A nanobody against a PaaI family thioesterase

The site on this PaaI family thioesterase from Brevibacterium poses a problem of mixed chemistry. A helix displays aliphatic and aromatic side chains among serines and a glutamate, with arginines on the neighbouring strand and loop. A binder must cover the nonpolar surface while providing for any polar groups it shields from water.

The target sequence is: MIRKYRPVHGGAHVVIAESLASLHSYFISGRPVVGVDLNATHVRAAKDGHVHATATLNHHGRTMINHEVRMTDDEGRLLSIVRITNMVLGAKR

The starting nanobody, numbered sequentially rather than by an antibody scheme, is: QVQLVESGGGLVQAGGSLRLSCAASGNIHDLFVMGWYRQTPGSQRELVATILLSLDDYAGNTNYVDSVKGRFTISGDNAKNTVYLQMSSLKPEDTAVYYCNLASVPLDRGGLDAYWGQGTQVTVSS

Modelled complex:
């Protein structure tokens, strides 16, 4: 899943990545999720233009879903990598 | 903040068809998931279908529970923030209250906002 955003500082990359991963987790599971782990690596400052966020599903288990989100600039250069683990909330009730 | 208006439920004979509609209004963010869920008495609400939508017309992927694949089709009108569920080859087991759902990403903060409709009854007689 790919989404383009306007450039902001690296802290916003974490917010964007977590939100995108959570939305995709909800899409594939059909259930509310919570974030249980997040790791981010920022390798390049964002400049003018857009930030392209690409979410890749790494694991879809019964209760745990893991994504990697790569943030690139308009030239395709890597800005950040964020790894997110979501937990699917209760299948009962 | 977001309101969902459902329509299209009713009574139908087995083998028949119905089309559910759900229109969303209010503060909807750029990227969102809409879907249909159903619930029978004594059971938890279960996924039927989801569709990933965008205000920028990034046409969405769809996801279905196995029991409805090939019979139900979820579709969206991105410009109207409306989702449809075309239900065909209906079975008595499809009898349930069907709920519309919208989940979206508030990009100014983390997390996920989710909203539910009031539900519409679908009854499939044999």
């Amino acid at each position: 899943m790919i989404r383009k955003y306007r450039p902001v500082h690296g802290g916003a990359h974490v917010v964007i990545a977590e939100s995108l991963a959570s939305l995709h987790s909800y899409f594939i599971s059909g259930r509310p999720v919570v974030g249980v782990d997040l790791n981010a690596t920022h390798v390049r400052a964002a400049k003018d233009g857009h930030v392209h966020a690409t979410a890749t599903l790494n694991h879809h288990g019964r209760t745990m879903i893991n994504h990697e989100v790569r943030m690139t600039d308009d030239e395709g250069r890597l800005l950040s990598i964020v790894r997110i683990t979501n937990m699917v909330l209760g299948a009962k009730r | 903040q977001v309101q969902l208006v459902e329509s299209g439920g009713g009574l139908v004979q087995a083998g028949g068809s119905l089309r559910l509609s759900c229109a969303a209004s209010g503060n909807i963010h750029d990227l969102f998931v809409m879907g249909w869920y159903r619930q029978t008495p004594g059971s938890q609400r279960e996924l039927v279908a989801t569709i990933l939508l965008s205000l920028d017309d990034y046409a969405g992927n769809t996801n279905y529970v196995d029991s409805v694949k090939g019979r139900f089709t979820i579709s969206g009108d991105n410009a109207k923030n409306t989702v449809y569920l075309q239900m065909s080859s209906l079975k008595p087991e499809d009898t349930a209250v069907y709920y519309c759902n919208l989940a979206s990403v508030p990009l100014d903060r983390g997390g996920l906002d989710a909203y539910w409709g009031q539900g519409t009854q679908v009854t499939v007689s044999s």

All structures and changes in binding described here come from computation, not experiment.

At the start, the target's Leu23, Tyr26 and Phe27 lie against residues from the three binding loops, CDR1 to CDR3. The binder's Tyr37 and Asn101 hydrogen-bond to target Tyr26, and its Asp30 forms a salt bridge with target Arg3. Each mutant is made from the working design, the best so far, and compared with it.

Y58N, in CDR2, leaves predicted affinity about the same. Neither side chain makes a lasting contact with the target. A hydrogen bond appears between the binder's Gly111 backbone and target Ser19, without evident benefit, and the mutation is not kept.

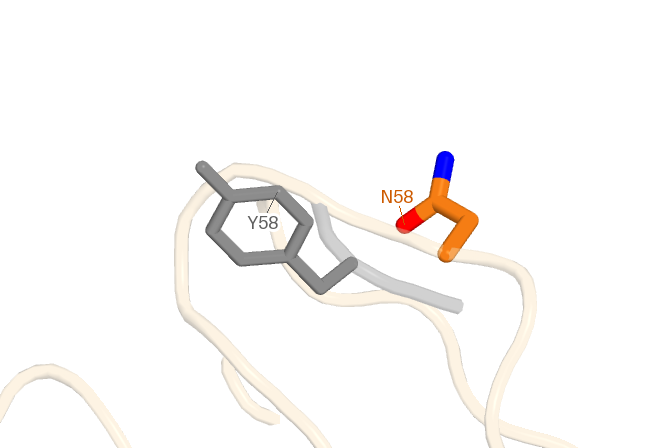
Y58N, with the old binder laid onto the new pose, the old side chain gray and the new orange; target residues, otherwise blue, are too distant to draw. The close-ups each come from a single predicted structure, whose polar contacts are dashed; the description keeps to bonds found in a majority of the models.

With S54T in CDR2 and G111E in CDR3, predicted affinity again holds steady. Threonine grazes target Arg3 as serine does, and glutamate gives up glycine's faint contact with target Ser19. The working design stands.

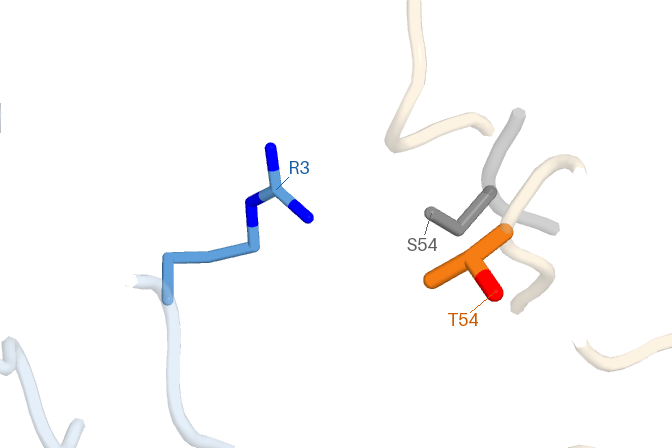
S54T beside target Arg3.

L31F, in CDR1, lowers predicted affinity. Leucine rests against target Leu23, whereas phenylalanine only brushes that residue, Arg3 and Lys4, and the binder's Asp30 loses its salt bridge. The rigid ring seems to fit less well than a branched aliphatic chain.

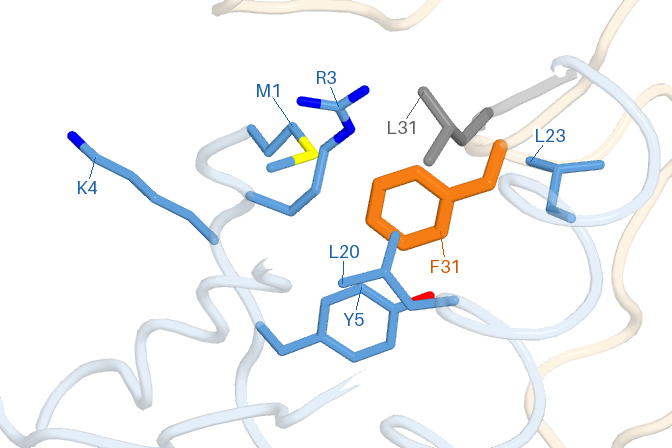
L31F near target Arg3, Lys4 and Leu23.

L31Q, at the same position, also makes predicted affinity fall. Glutamine lies against target Arg3 instead of Leu23, and the same salt bridge disappears. A polar amide is probably a poor partner for the target's leucine, and the binder keeps Leu31.

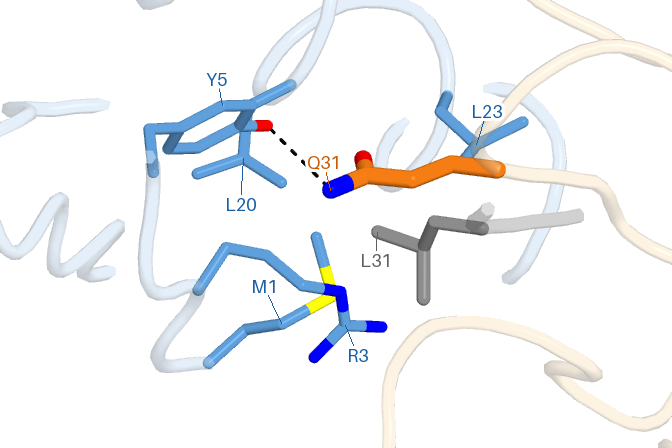
L31Q near target Arg3 and Leu23.

When F32P in CDR1 is paired with L107I in CDR3, predicted affinity falls sharply. Beforehand, Phe32 skims target Leu23 and Leu107 leans on target Tyr5. The mutant cannot be placed reliably, so its contacts are unknown. Proline may distort CDR1, but the two effects cannot be separated.

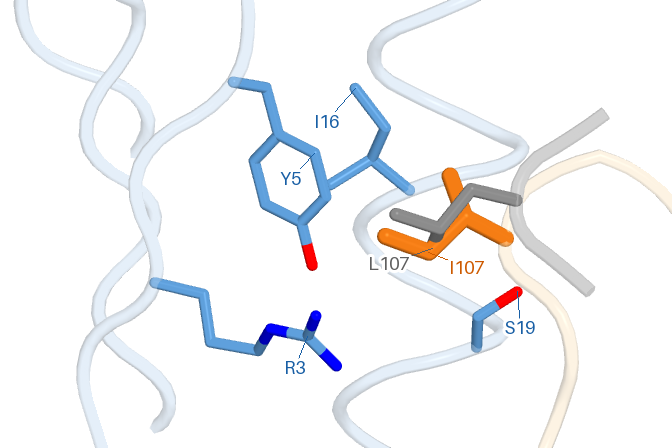
L107I with target Tyr5 and Ile16.

A103G, in CDR3, brings a steep fall in predicted affinity. The alanine methyl group sits against target Tyr26, and without it no dependable binding arrangement emerges. Glycine removes that packing surface and frees the backbone, and either change could explain the loss.

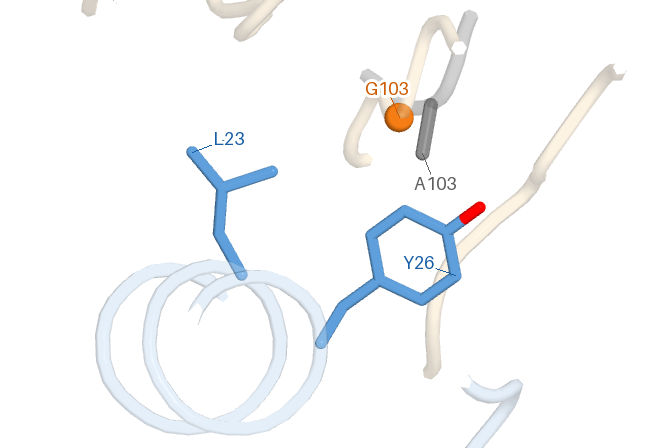
A103G with target Leu23 and Tyr26.

F32V in CDR1 and V105P in CDR3 together raise predicted affinity. Their own contacts hardly change: residue 32 still skims target Leu23, and proline, like valine, meets target Ser19 and Leu23. Further along CDR3, however, Leu107 gains packing against target Ile16, and the Gly111 backbone gains a hydrogen bond to target Glu18. Proline may set the loop in a useful shape, although neither mutation is tested alone. Both enter the working design.

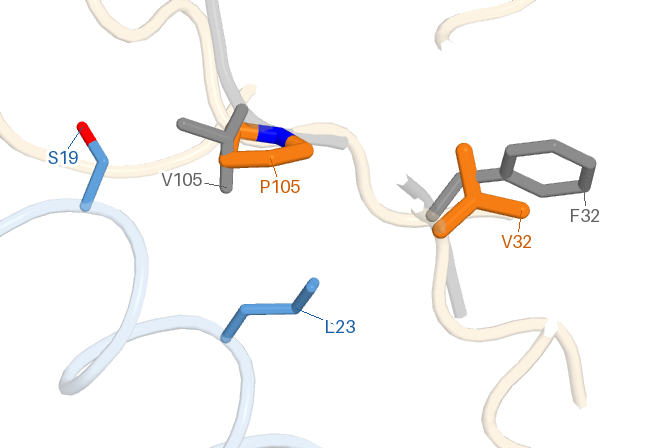
V105P and F32V beside target Ser19 and Leu23.

The next mutant combines P106D, D108R and A114N in CDR3, and predicted affinity rises. Where Pro106 only grazes target Ser19, Asp106 hydrogen-bonds to it through the backbone, while the binder's Arg109 loses its own backbone bond to that serine. Asn114 hydrogen-bonds to target Tyr26, where alanine has no lasting contact, and residue 108 stays at the fringe of target Val15. Either new bond could contribute, and all three mutations are carried forward.

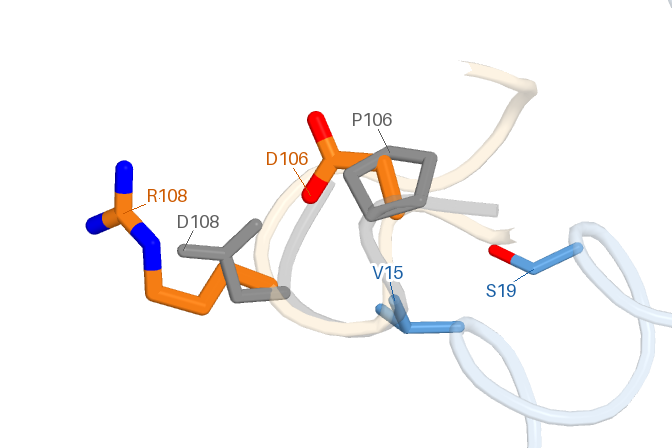
P106D and D108R beside target Val15 and Ser19.

T50A, in CDR2, raises predicted affinity and joins the working design. Threonine both lies against target Phe27 and hydrogen-bonds to its backbone; alanine retains only the packing. The smaller side chain may let the ring settle more comfortably. A hydrogen bond can also be worth little when its partners must shed water to form it.

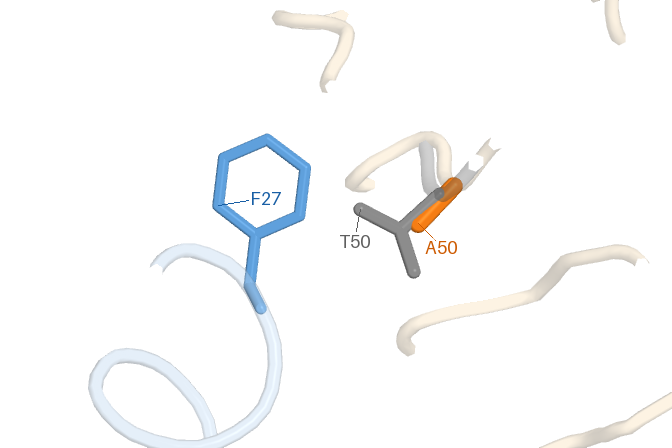
T50A beside target Phe27.

D106N makes no appreciable difference to predicted affinity, and Asp106 stays. The hydrogen bond to target Ser19 persists, and because it comes from the binder's backbone, the side chain's charge probably matters little.

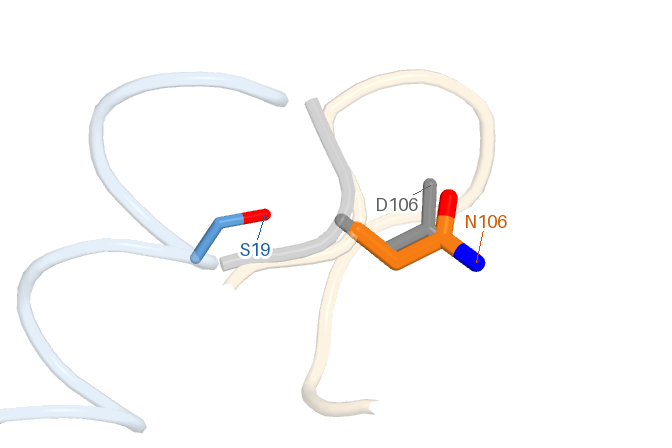
D106N beside target Ser19.

With D30N, L52N and G110S, one in each loop, predicted affinity falls a long way. Residue 30 still only brushes target Arg3, and Ser110 rests on target Glu18, which glycine merely grazes. Asn52 remains against target Phe27 but offers an amide in place of hydrocarbon. Elsewhere, binder Leu31 shifts from target Leu23 to Leu20, binder Val33 leaves target Tyr26, and binder Asp106 loses its bond to target Ser19. Poorer nonpolar packing is a plausible cause, though no single mutation can be blamed.

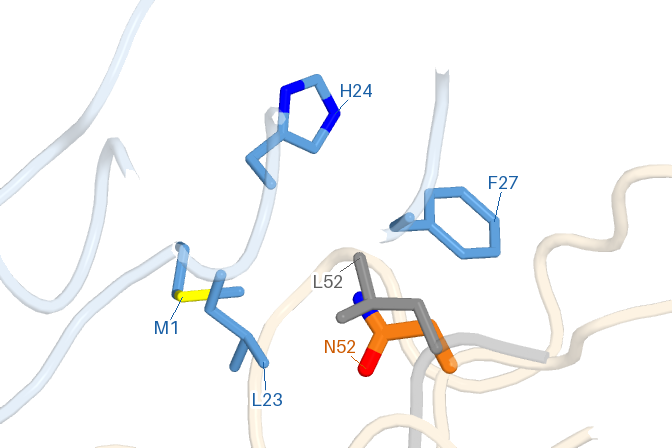
L52N near target Leu23, His24 and Phe27.

Combining L31F, A50G and L52A also produces a large fall in predicted affinity. Leu31 contacts the target's Met1, Arg3 and Leu23, whereas Phe31 leaves the helix for its Ile2, Arg3 and Lys4. Ala52 still meets target Phe27, but Gly50 scarcely reaches it. Binder Val33 loses target Tyr26, while binder Tyr58 gains target His24. L31F is unfavorable alone in the starting design, and trimming two side chains around target Phe27 may add to the cost.

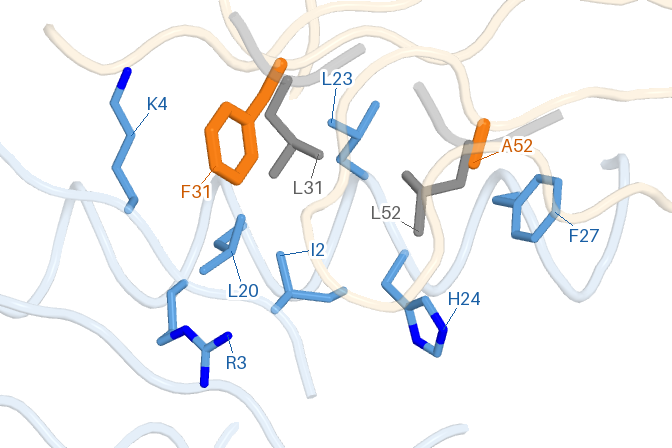
L31F and L52A near target Arg3, Leu23 and Phe27.

After L31I, predicted affinity is essentially unchanged. Isoleucine preserves leucine's contacts with target Met1, Arg3 and Leu23, which suggests that this position accepts a branched aliphatic chain of either shape. Leucine is retained.

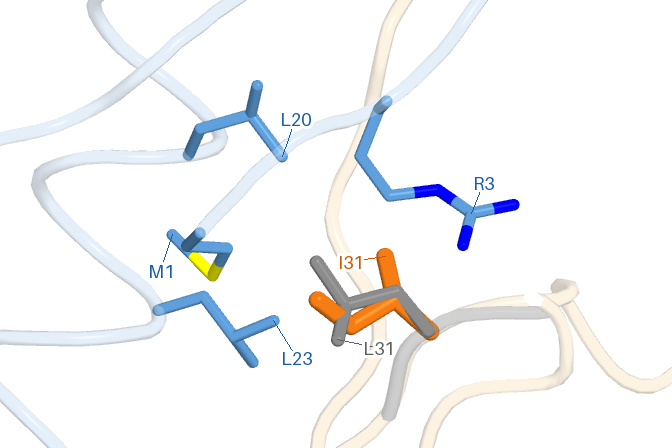
L31I near target Met1, Arg3 and Leu23.

A mutant carrying D30T, D106T and N114V has lower predicted affinity. Thr30 remains marginal at target Arg3, and Thr106 keeps the backbone bond to target Ser19, but Val114 cannot replace asparagine's hydrogen bond to target Tyr26. The binder's Pro105 and Leu107 also lose their packing against target Ser19 and Ile16, respectively, and its Gly111 loses the bond to target Glu18. The cost may reflect this general loosening of CDR3.

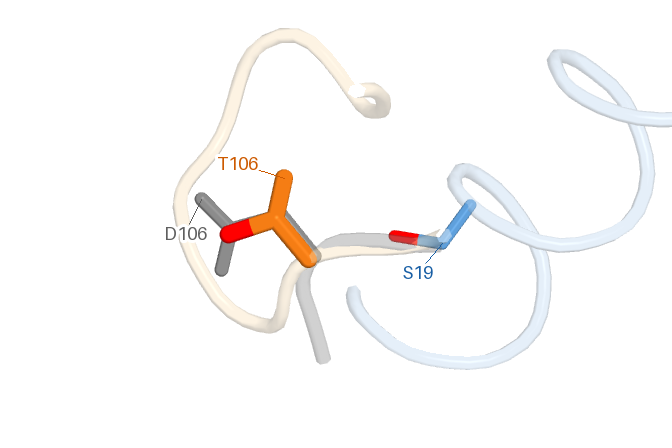
D106T beside target Ser19.

Under A50V and R108V, predicted affinity falls. Val50 still lies against target Phe27, and residue 108 still just reaches target Val15, so these contacts do not explain the result. Binder Asn114 does lose its bond to target Tyr26, perhaps because extra bulk at position 50 shifts the fit.

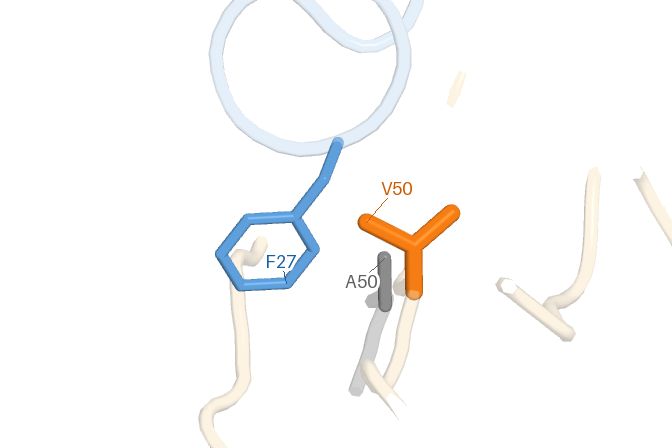
A50V beside target Phe27.

A50W, together with L112H in CDR3, sends predicted affinity sharply down. Tryptophan keeps the contact with target Phe27, bonds to its backbone and extends onto target Gly30. Meanwhile binder Tyr37 loses both its packing and its hydrogen bond at that glycine, and binder Asn63 loses its bond to the backbone of target Ile28. His112 stays against target Leu23 and Tyr26 but trades packing at Ser22 for a hydrogen bond. Crowding of the framework and burial of a polar ring may each outweigh the new bonds.

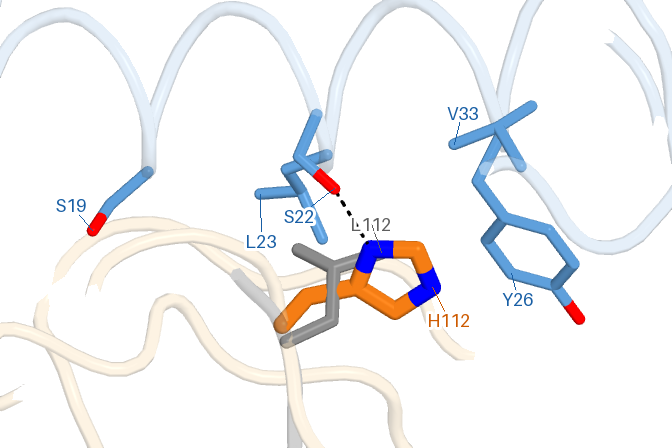
L112H near target Ser22, Leu23 and Tyr26.

The best design overall is therefore the one reached with T50A, which also carries F32V, V105P, P106D, D108R and A114N. Its predicted affinity is far above that of the start, and its interface is modelled with confidence.

Its sequence is: QVQLVESGGGLVQAGGSLRLSCAASGNIHDLVVMGWYRQTPGSQRELVAAILLSLDDYAGNTNYVDSVKGRFTISGDNAKNTVYLQMSSLKPEDTAVYYCNLASPDLRRGGLDNYWGQGTQVTVSS

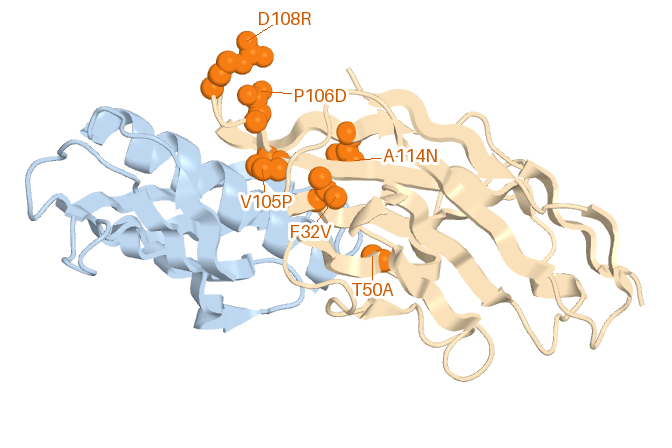
The whole final complex, with the target pale blue, the binder pale orange and side chains that differ from the start as orange spheres.

The predictions favor a binder that surrounds the target's Leu23, Tyr26 and Phe27 with well-sized aliphatic groups: leucine or isoleucine at 31, valine at 33, leucines at 52 and 112, and alanines at 50 and 103. Around this core, the binder's Tyr37, Asn101 and Asn114 hydrogen-bond to target Tyr26, its Tyr37 and Asn63 engage the target backbone, and its Asp56 pairs with target Arg3. The favored CDR3 has proline at 105, lays Leu107 against target Tyr5 and Ile16, and presents its backbone to target Glu18 and Ser19.

The predictions disfavor phenylalanine or glutamine at 31 and glycine at 103. On the less certain evidence of combined mutations, they also argue against glycine or added bulk at 50, polar residues at 52 and 112, valine at 114, and proline at 32 paired with isoleucine at 107. At this site, an added hydrogen bond appears useful only when the surrounding packing survives.